The starting design is a 124-residue nanobody, modelled against a methylated-DNA-protein-cysteine methyltransferase related protein from Pseudomonas panipatensis. It sits with all three of its binding loops, the CDRs, on a largely helical patch rich in arginine.

The target sequence: MCQRPSPSAPSAPDRQSQQMRREAIYLALSQVPQGFVVSYGELAALAGLGRAARLVGRILGQLPEDSRLPWHRVIAAGGRISLPLGSPSGDEQRARLRAEGVRIHNDRVDIRRHGWLSNQLS

The starting nanobody: QVQLVESGGGLVQAGDSLTLSCAASGRTDSIEAMGWFRQHPGKEREFVASIEWIDGYTYYADSVKGRFTISRDDVKNMVYLQMNSLKPEDTAVYYCAADTEGSYYGGPDRFDYWGQGTQVTVSS

Modelled complex:
């Protein structure tokens, strides 16, 4: 049986890349305006990361409870809110979105009205 | 499209080790994660382990932590499951899975491509 590599965590250069990815996500997130939403995949693209929706989700899940970044403006594709109704974070997200005038119907945001990238007309 | 082919299953004794492999082919540039699930006789498929493709971050089911290790070779588009200290309750069909949709926030075990499965049998 051949030896197989079994890394459970990235190497030191990959840790620097992870920090850069996290900071890129934070910067992109900070720019999403009140009353608008982006998907996890859209935020990954805005951060220059290509197909990295899962990474965005993991990094946002690591934000401290008192973060001032607008994590509530990030939703699943198609306008779906993936944080469960009734959970502390899921209820907080829905409350913040509603306070910003974002309409939620059948647990979906109307992305034609509130999608940031679809509404960037000058 | 992604195709997944598992290998490495078989019959072993309790306490033995076994390595499962999964090769991905097709549109592999769309893969965000790969993982392993297993299905015990008469039960639903359950999550075992997964690895995020962008940075190698790993997740494990509690029942296998410390005994199983997931790893990858991102050049060959391979994922491996090293199974140590095997127990009879590890007997199952093991399935490789891939997620290309990235549609769920950070934690769900939703995967959109599946391999055919490989049988692992651990005798007492």
């Amino acid at each position: 049986m051949c030896q197989r590599p079994s890394p459970s965590a990235p190497s030191a250069p990959d840790r620097q890349s992870q920090q850069m990815r996290r900071e890129a996500i934070y910067l992109a997130l900070s720019q999403v305006p009140q009353g608008f939403v982006v998907s996890y995949g859209e935020l990954a693209a805005l951060a220059g990361l290509g197909r990295a929706a899962r990474l965005v989700g993991r990094i946002l899940g690591q934000l401290p409870e008192d973060s001032r970044l607008p994590w509530h403006r990030v939703i699943a594709a198609g306008g779906r809110i993936s944080l469960p109704l009734g959970s502390p974070s899921g209820d907080e997200q829905r409350a913040r979105l509603r306070a910003e005038g974002v309409r939620i119907h059948n647990d979906r945001v109307d992305i034609r009205r509130h999608g940031w990238l679809s509404n960037q007309l000058s | 499209q992604v195709q997944l082919v598992e290998s490495g299953g078989g019959l072993v004794q309790a306490g033995d080790s076994l390595t499962l492999s999964c090769a991905a082919s097709g549109r592999t540039d769309s893969i965000e994660a790969m993982g392993w699930f297993r299905q015990h006789p008469g039960k639903e498929r359950e999550f075992v382990a997964s690895i995020e493709w962008i940075d190698g971050y790993t997740y494990y089911a509690d029942s296998v932590k410390g005994r199983f290790t997931i790893s990858r070779d991102d050049v060959k588009n391979m994922v491996y499951l090293q199974m140590n200290s095997l127990k009879p309750e590890d007997t199952a069909v093991y399935y490789c899975a891939a997620d290309t949709e990235g549609s769920y926030y950070g934690g769900p075990d939703r995967f959109d491509y599946w391999g055919q499965g490989t049988q692992v049998t651990v005798s007492s």

Every structure and outcome here is a computer prediction, and none has been measured. Residues are numbered sequentially along each chain, without an antibody numbering scheme.

The target's Arg54 is at the centre of the site, forming salt bridges with the binder's Glu52 in CDR2 and Asp99 in CDR3. From CDR1, Glu32 lies along target residues Arg51 to Arg54. In CDR2, Asp55 and Tyr57 meet the target's Arg58, while Ile54 rests against its Arg21 and Leu55. Tyr105 in CDR3 reaches the target's Tyr40 and Ser82. This design is the current lead until a round improves on it.

## Round 1: Position 110 in CDR3

Does changing the binder's Arg110 to Phe qualify as an improvement? It doesn't; predicted binding is flat, and the current lead stays.

Arg110 only grazes the target's Arg54, whereas Phe110 hydrogen bonds to it through the backbone, which needs no particular side chain. The binder's Glu52 gains a salt bridge to target Arg58, and its Asp55 loses contact with target Gln18. These changes seem to add up to little.

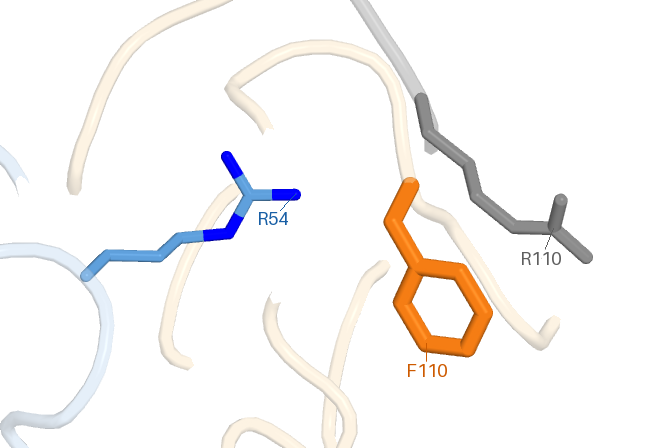
Arg110 to Phe beside the target's Arg54, with the old side chain in gray, the new one in orange and the target in blue. Throughout, dashed lines are the polar contacts of just the one model drawn; the text follows the consensus of the predictions, so the two can differ.

## Round 2: Positions 56, 57 and 105

Is binding lower or higher after changing the binder's Gly56 to Ser, Tyr57 to His and Tyr105 to Arg? Lower, by prediction, so the substitutions are dropped.

Gly56 has no stable contact, but Tyr57 lies against target Arg58, and Tyr105 against target Tyr40 and Ser82. The variant cannot be placed reliably, so its contacts are unknown. Losing both tyrosines or adding positive charge near an arginine-rich surface could hurt, but the effects can't be separated.

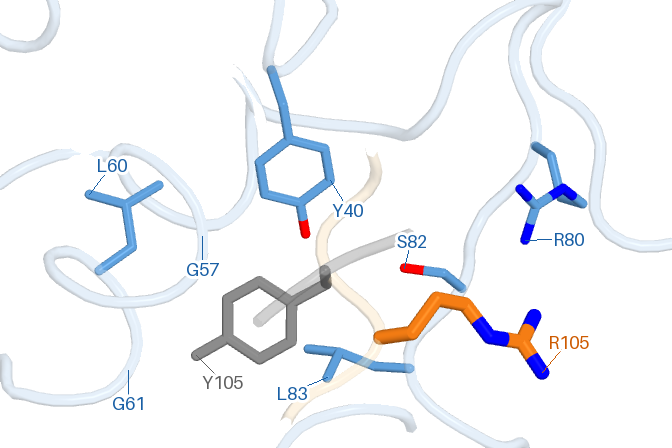
Tyr105 to Arg, with target residues including Tyr40, Arg80 and Ser82.

## Round 3: A shorter acid in CDR1

If we change the binder's Glu32 to Asp, should we expect an improvement? No, expect a decline, and Glu32 stays.

Glu32 hydrogen bonds to the backbone of the target's Ala53 and Arg54, at the start of a helix, where exposed NH groups typically welcome a carboxylate. Asp keeps the bond to Arg54 but loses the one to Ala53, along with packing against Arg51 and Ala52. The nanobody shifts, rearranging its backbone bonds to target Arg51, and its Glu52 swaps a salt bridge with target Arg54 for one with Arg58. Since the charge is unchanged, reach is probably what matters.

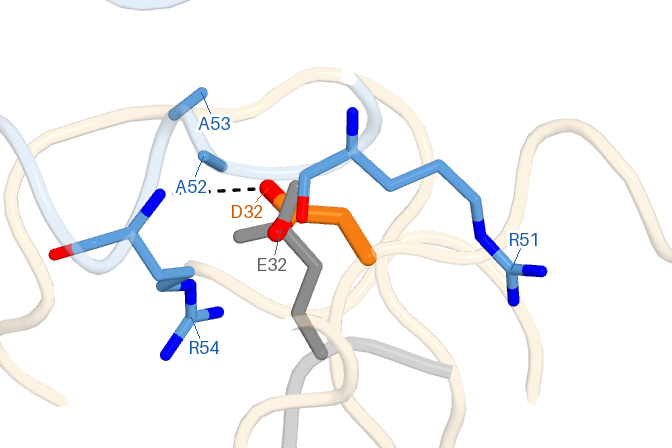
Glu32 to Asp beside the target's Arg51, Ala52, Ala53 and Arg54.

## Round 4: Positions 55, 57 and 105

Could changing the binder's Asp55 to Gly, Tyr57 to Glu and Tyr105 to Lys boost affinity? No, predicted binding falls steeply, and none is kept.

The substitutions remove Asp55's salt bridge to target Arg58, the ring that lies against that same arginine, and the ring that meets target Tyr40 and Ser82. No dependable pose emerges. The new acid at position 57 apparently cannot make up for the combined losses.

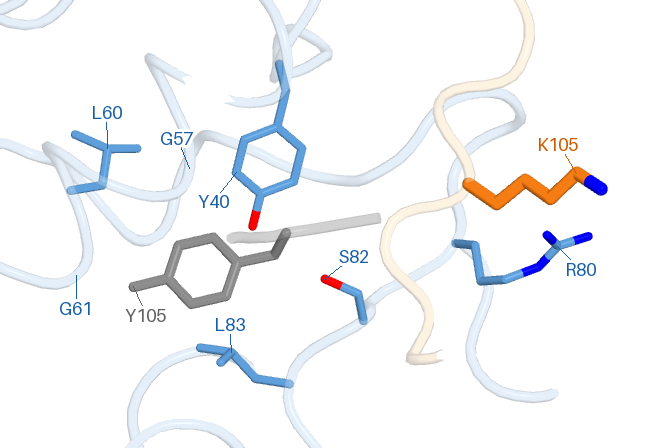
Tyr105 to Lys, overlaid on the earlier pose near the target's Tyr40, Arg80 and Ser82.

## Round 5: Glutamine at position 104

If only gains are worth keeping, does the binder's Tyr104 to Gln make the cut? It does; predicted binding goes up, and this becomes the current lead.

Tyr104 has no consistent partner, and Gln104 merely brushes the target's Ala76 and Ala77. The larger changes are next door. As the pose shifts, the binder's Ser103 forms a backbone-to-backbone hydrogen bond with target Ala77, and its Tyr105 settles against target Arg54. The benefit may therefore be indirect, through a better seating of CDR3. It comes even though binder Arg27 moves close to the like-charged target Arg51 and binder Asp55 leaves target Gln18.

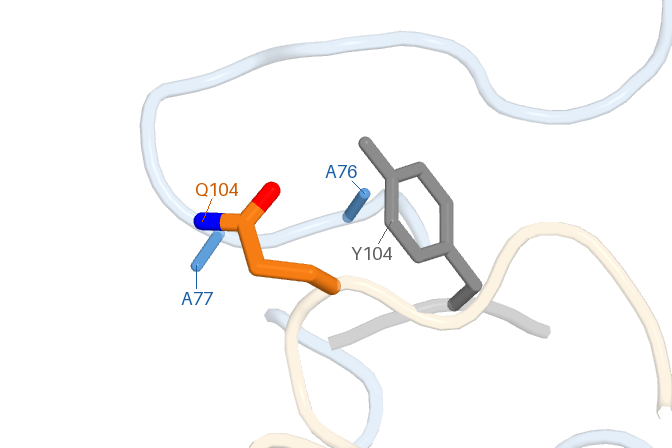
Tyr104 to Gln near the target's Ala76 and Ala77, with the old binder overlaid on the new pose.

## Round 6: Positions 54, 103 and 111

Does binding end up lower or higher with the binder's Ile54 to Phe, Ser103 to Gln and Phe111 to Tyr? Much lower in the prediction, so the current lead stands.

Phe54 keeps isoleucine's contacts with target Arg21 and Leu55 and adds Leu49 and Ala52. Gln103 hydrogen bonds to target Arg80 in place of serine's backbone bond to Ala77, while position 111 skims target Arg54 either way. In the shifted pose, the binder's Tyr105 leaves target Tyr40 and Arg54 and picks up Leu83. That disturbance of CDR3 may contribute, though no single substitution can be blamed.

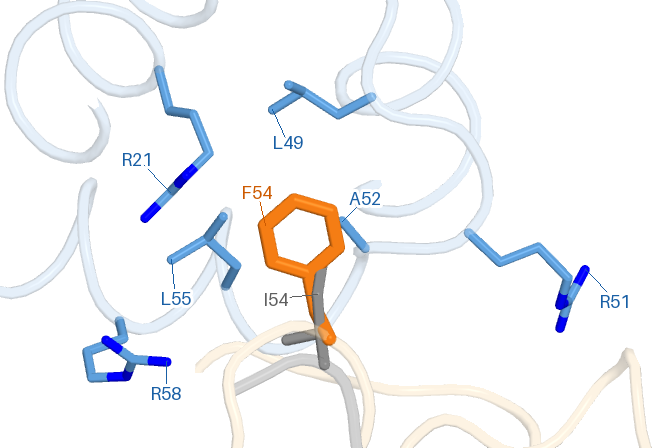
Ile54 to Phe among target residues including Arg21, Leu49, Ala52 and Leu55.

## Round 7: Glycine at position 104

Should we expect a better binder from changing its Gln104 to Gly? No, weaker binding is expected, and Gln104 is retained.

The light touch on target Ala76 and Ala77 gives way to an equally light one on Arg54. The pose moves, and the contacts that binder Ser103 and Tyr105 gained in round 5 disappear, although Glu32 adds a bond to the backbone of target Ala52. Glutamine seems to support a loop arrangement that neither bulky tyrosine nor flexible glycine does.

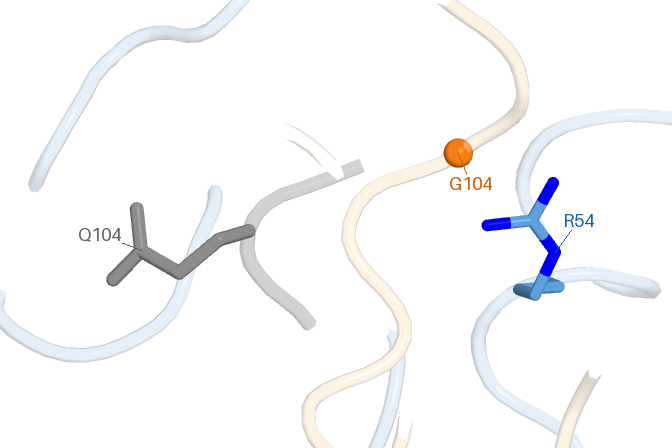
Gln104 to Gly near the target's Arg54, with the old binder overlaid on the new pose.

## Round 8: Phenylalanine at position 54

Could the binder's Ile54 to Phe strengthen binding on its own? No, it is predicted to weaken it, so Ile54 stays.

The ring again adds target Leu49 and Ala52 to the existing contacts with Arg21 and Leu55, and the nanobody shifts. Touching more residues need not mean fitting better: the larger side chain may push the binder off its preferred seat. The decline is smaller than in round 6, suggesting that the other substitutions there add to the cost.

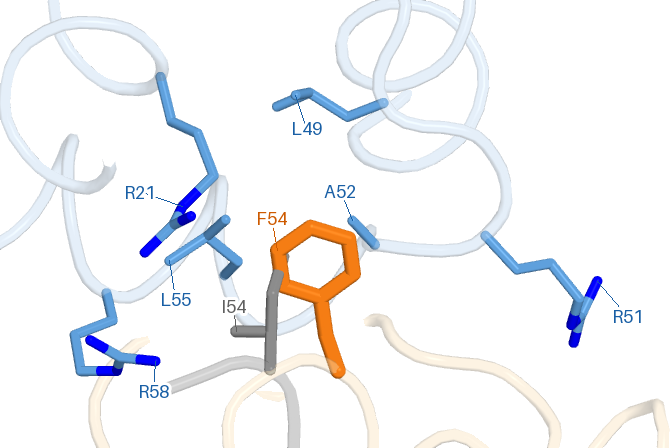
Ile54 to Phe alone, with the target's Arg21, Leu49, Ala52 and Leu55 nearby.

## Round 9: Tyrosine at position 55

Does the binder's Asp55 to Tyr earn a place in the design? It doesn't; computed binding drops sharply.

Asp55 forms a salt bridge with Arg58 on the target helix. Tyrosine takes away the negative charge and adds a large ring, and the variant has no trustworthy pose. Either the lost charge or the extra bulk could be responsible.

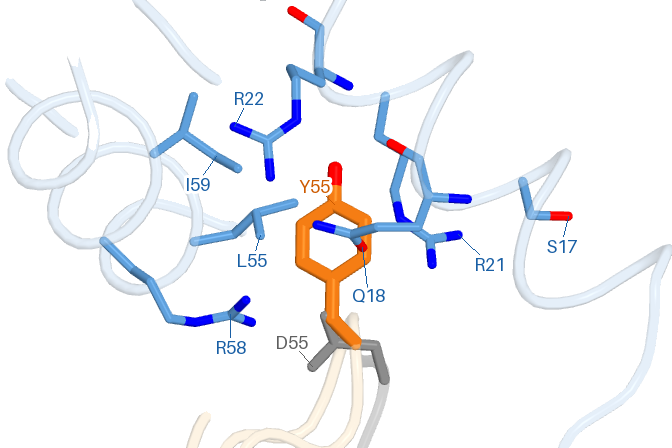
Asp55 to Tyr, overlaid on the earlier pose near the target's Gln18, Arg21, Leu55 and Arg58.

## Round 10: A substitution in each CDR

Is binding weaker or stronger after the binder's Ile31 to Leu, Ile54 to Phe and Arg110 to Tyr? Weaker, as modelled, and all three are set aside.

Position 31 makes no lasting contact with either side chain, and position 110 keeps the backbone hydrogen bond to target Arg54 that it has in the current lead. Phe54 adds target Ala52 to Arg21 and Leu55. Given round 8, the phenylalanine is the likeliest cause.

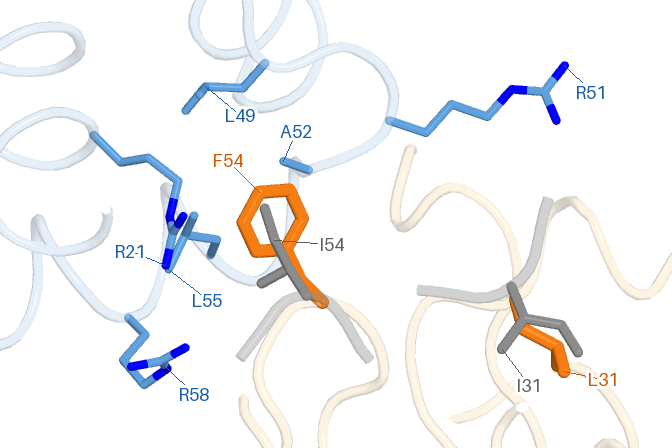
Ile54 to Phe and Ile31 to Leu, with target residues including Arg21, Ala52 and Leu55.

## Round 11: Positions 56, 59 and 106

If we introduce Gly56 to Phe, Tyr59 to Phe and Gly106 to Pro, should the binder improve? No, expect a large decline; the current lead is unchanged.

Gly56 has no regular partner, while Tyr59 and Gly106 only skim the target's Arg58 and Ser82, respectively. The variant's placement is uncertain, so contacts don't explain the result. Glycine allows backbone shapes that other residues resist, and replacing it may distort the loops.

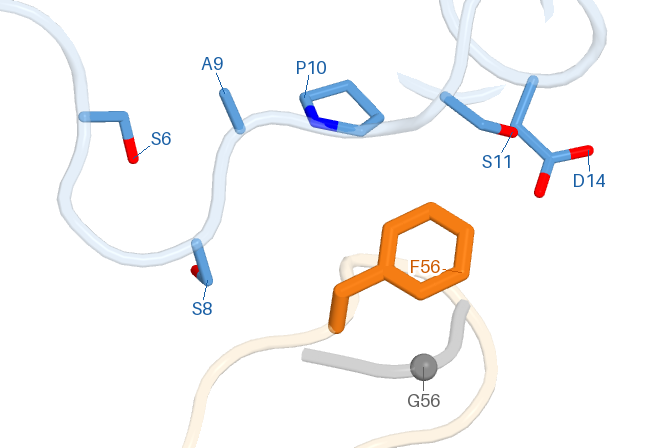
Gly56 to Phe beside target residues including Ser6, Ala9, Pro10 and Asp14.

## Round 12: A longer acid in CDR3

Could the binder's Asp109 to Glu raise affinity? No, predicted binding stays level, and Asp109 remains.

Both acids make only glancing contact with target Arg54. The pose shifts and binder Asp55 gains a hydrogen bond to target Gln18, without evident benefit. Side-chain length seems to matter less at this peripheral position than at Glu32.

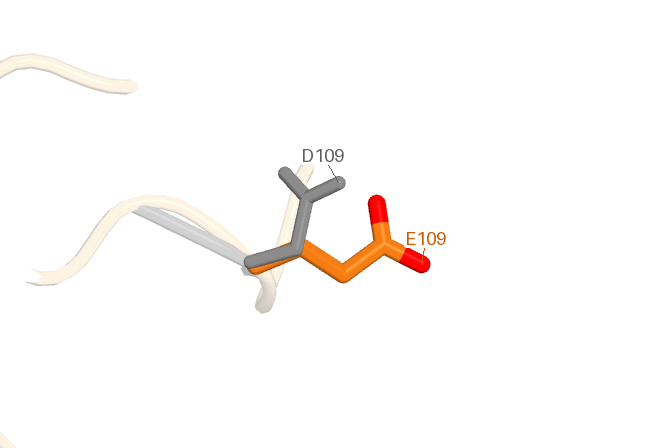
Asp109 to Glu, with no target residue close enough to be shown.

## Round 13: Tyrosine at position 52

Is the binder's Glu52 to Tyr an improvement worth keeping? It isn't; predicted binding goes down a long way.

In the current lead, Glu52 forms salt bridges with both Arg54 and Arg58, which lie about a turn apart on the target helix. With tyrosine, no convincing arrangement of the complex is found. A bulky neutral ring is probably a poor replacement for an acid shared between positive charges.

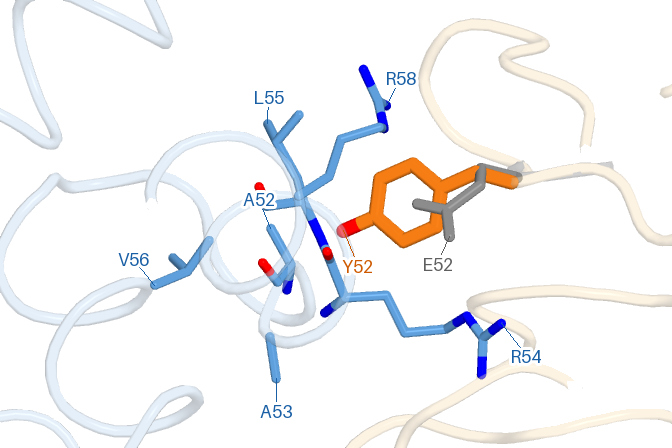
Glu52 to Tyr, overlaid on the earlier pose near the target's Arg54, Leu55 and Arg58.

## Round 14: Alanine at position 55

Which way does binding move after the binder's Asp55 to Ala? Far lower, by prediction, so Asp55 stays.

The salt bridge to target Arg58 is no longer possible, and the variant cannot be positioned with confidence. Small alanine and large tyrosine both fare badly here, which points to the missing carboxylate as the shared problem.

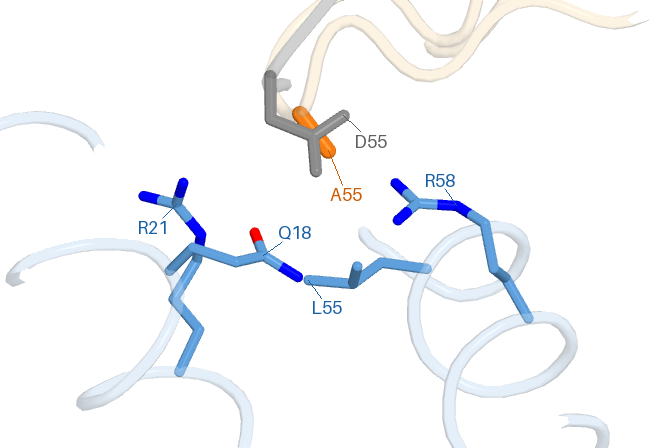
Asp55 to Ala, overlaid on the earlier pose beside the target's Gln18, Arg21, Leu55 and Arg58.

## Round 15: Threonine at position 54

Would we expect the binder to gain from changing its Ile54 to Thr? No, a decline is predicted, and isoleucine is kept.

Where isoleucine sits against target Arg21 and Leu55, the smaller, more polar threonine only brushes them, along with Arg51 and Ala52. The shifted pose separates binder Arg27 from target Arg51, but that apparently does not compensate. With phenylalanine also worse, this spot seems to suit a medium-sized hydrophobic side chain.

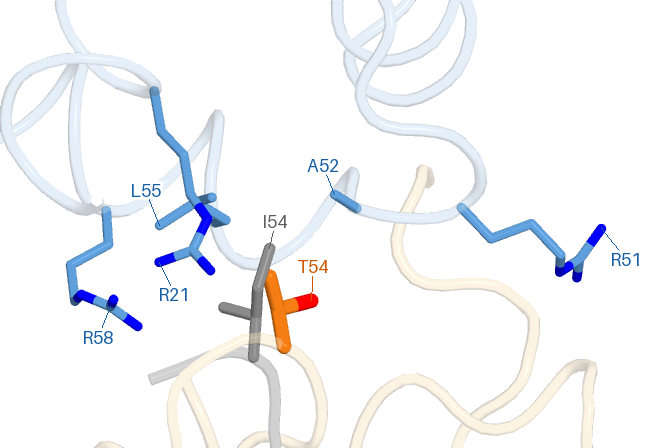
Ile54 to Thr among the target's Arg21, Arg51, Ala52, Leu55 and Arg58.

## Round 16: Lysine at position 57

Might the binder's Tyr57 to Lys tighten binding? No, modelled binding is greatly reduced, and the substitution is discarded.

Tyr57 lies against target Arg58, and aromatic rings are good partners for arginine's flat, charged end. The variant gives no reliable pose to inspect, but lysine plausibly replaces that packing with repulsion between positive charges.

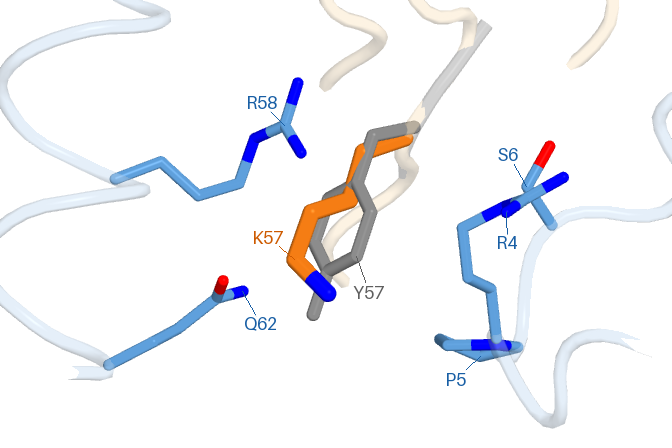
Tyr57 to Lys, overlaid on the earlier pose near the target's Arg4, Pro5 and Arg58.

## Round 17: Positions 103, 105 and 106

Do the binder's Ser103 to Gln, Tyr105 to Gly and Gly106 to Met qualify as an improvement? They do; predicted binding rises, and all three pass into the current lead.

Gln103 gives up serine's bond to target Ala77, instead hydrogen bonding to Arg80 and, through its backbone, to Arg54. Position 105 loses its packing on target Tyr40, Arg54 and Gly57, and its backbone bond switches from Ser82 to Arg54. Met106 rests on target Gln3, where glycine only grazed Ser82.

As the pose shifts, the binder's Gln104 meets target Tyr40 and bonds to the backbone of Ala53, and its Glu32 bonds to the backbone of target Ala52. In exchange, target Arg54 loses its salt bridge with binder Glu52, its packing with Glu32 and its backbone bond from Pro108. Removing the tyrosine ring may let CDR3 settle differently, but the credit belongs to the set, especially as Gln103 also appears in the much poorer variant of round 6.

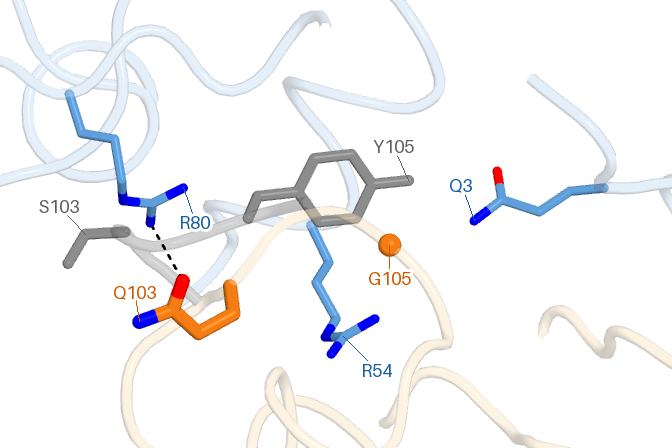
Tyr105 to Gly and Ser103 to Gln near the target's Gln3, Arg54 and Arg80, with the old binder overlaid on the new pose.

## What this target wants

The best design comes from round 17 and carries Ser103 to Gln, Tyr104 to Gln, Tyr105 to Gly and Gly106 to Met. Its predicted binding is far better than the starting design's, though confidence in the modelled interface is moderate.

Its sequence: QVQLVESGGGLVQAGDSLTLSCAASGRTDSIEAMGWFRQHPGKEREFVASIEWIDGYTYYADSVKGRFTISRDDVKNMVYLQMNSLKPEDTAVYYCAADTEGQQGMGPDRFDYWGQGTQVTVSS

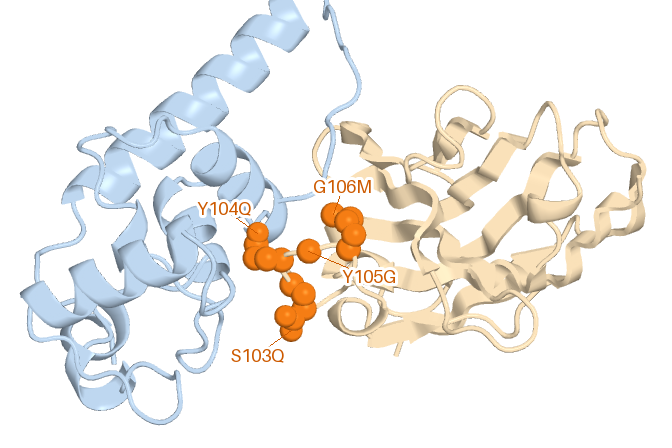
The whole final complex, with the target in pale blue, the binder in pale orange and the side chains that differ from the start as orange spheres.

The predictions favor acids facing the target's helical arginines. In the final design, the binder's Glu52 and Asp55 pair with target Arg58, and its Asp99, never varied, pairs with target Arg54. Binder position 32 does better with glutamate than aspartate, probably because it reaches more of the target's backbone. Around these charges, the favored binder residues are an aromatic tyrosine at 57 against target Arg58 and a medium-sized hydrophobic isoleucine at 54 against target Leu55.

The predicted gains all come from CDR3 positions 103 to 106. There, the favored combination is glutamines that reach the target's Arg80, Tyr40 and Ala53, a glycine whose backbone meets its Arg54, and a methionine against its Gln3. The changes to avoid in the binder are removing the acid at 52 or 55, shortening the one at 32, putting lysine at 57 or glycine at 104, and making position 54 bulkier or smaller and more polar.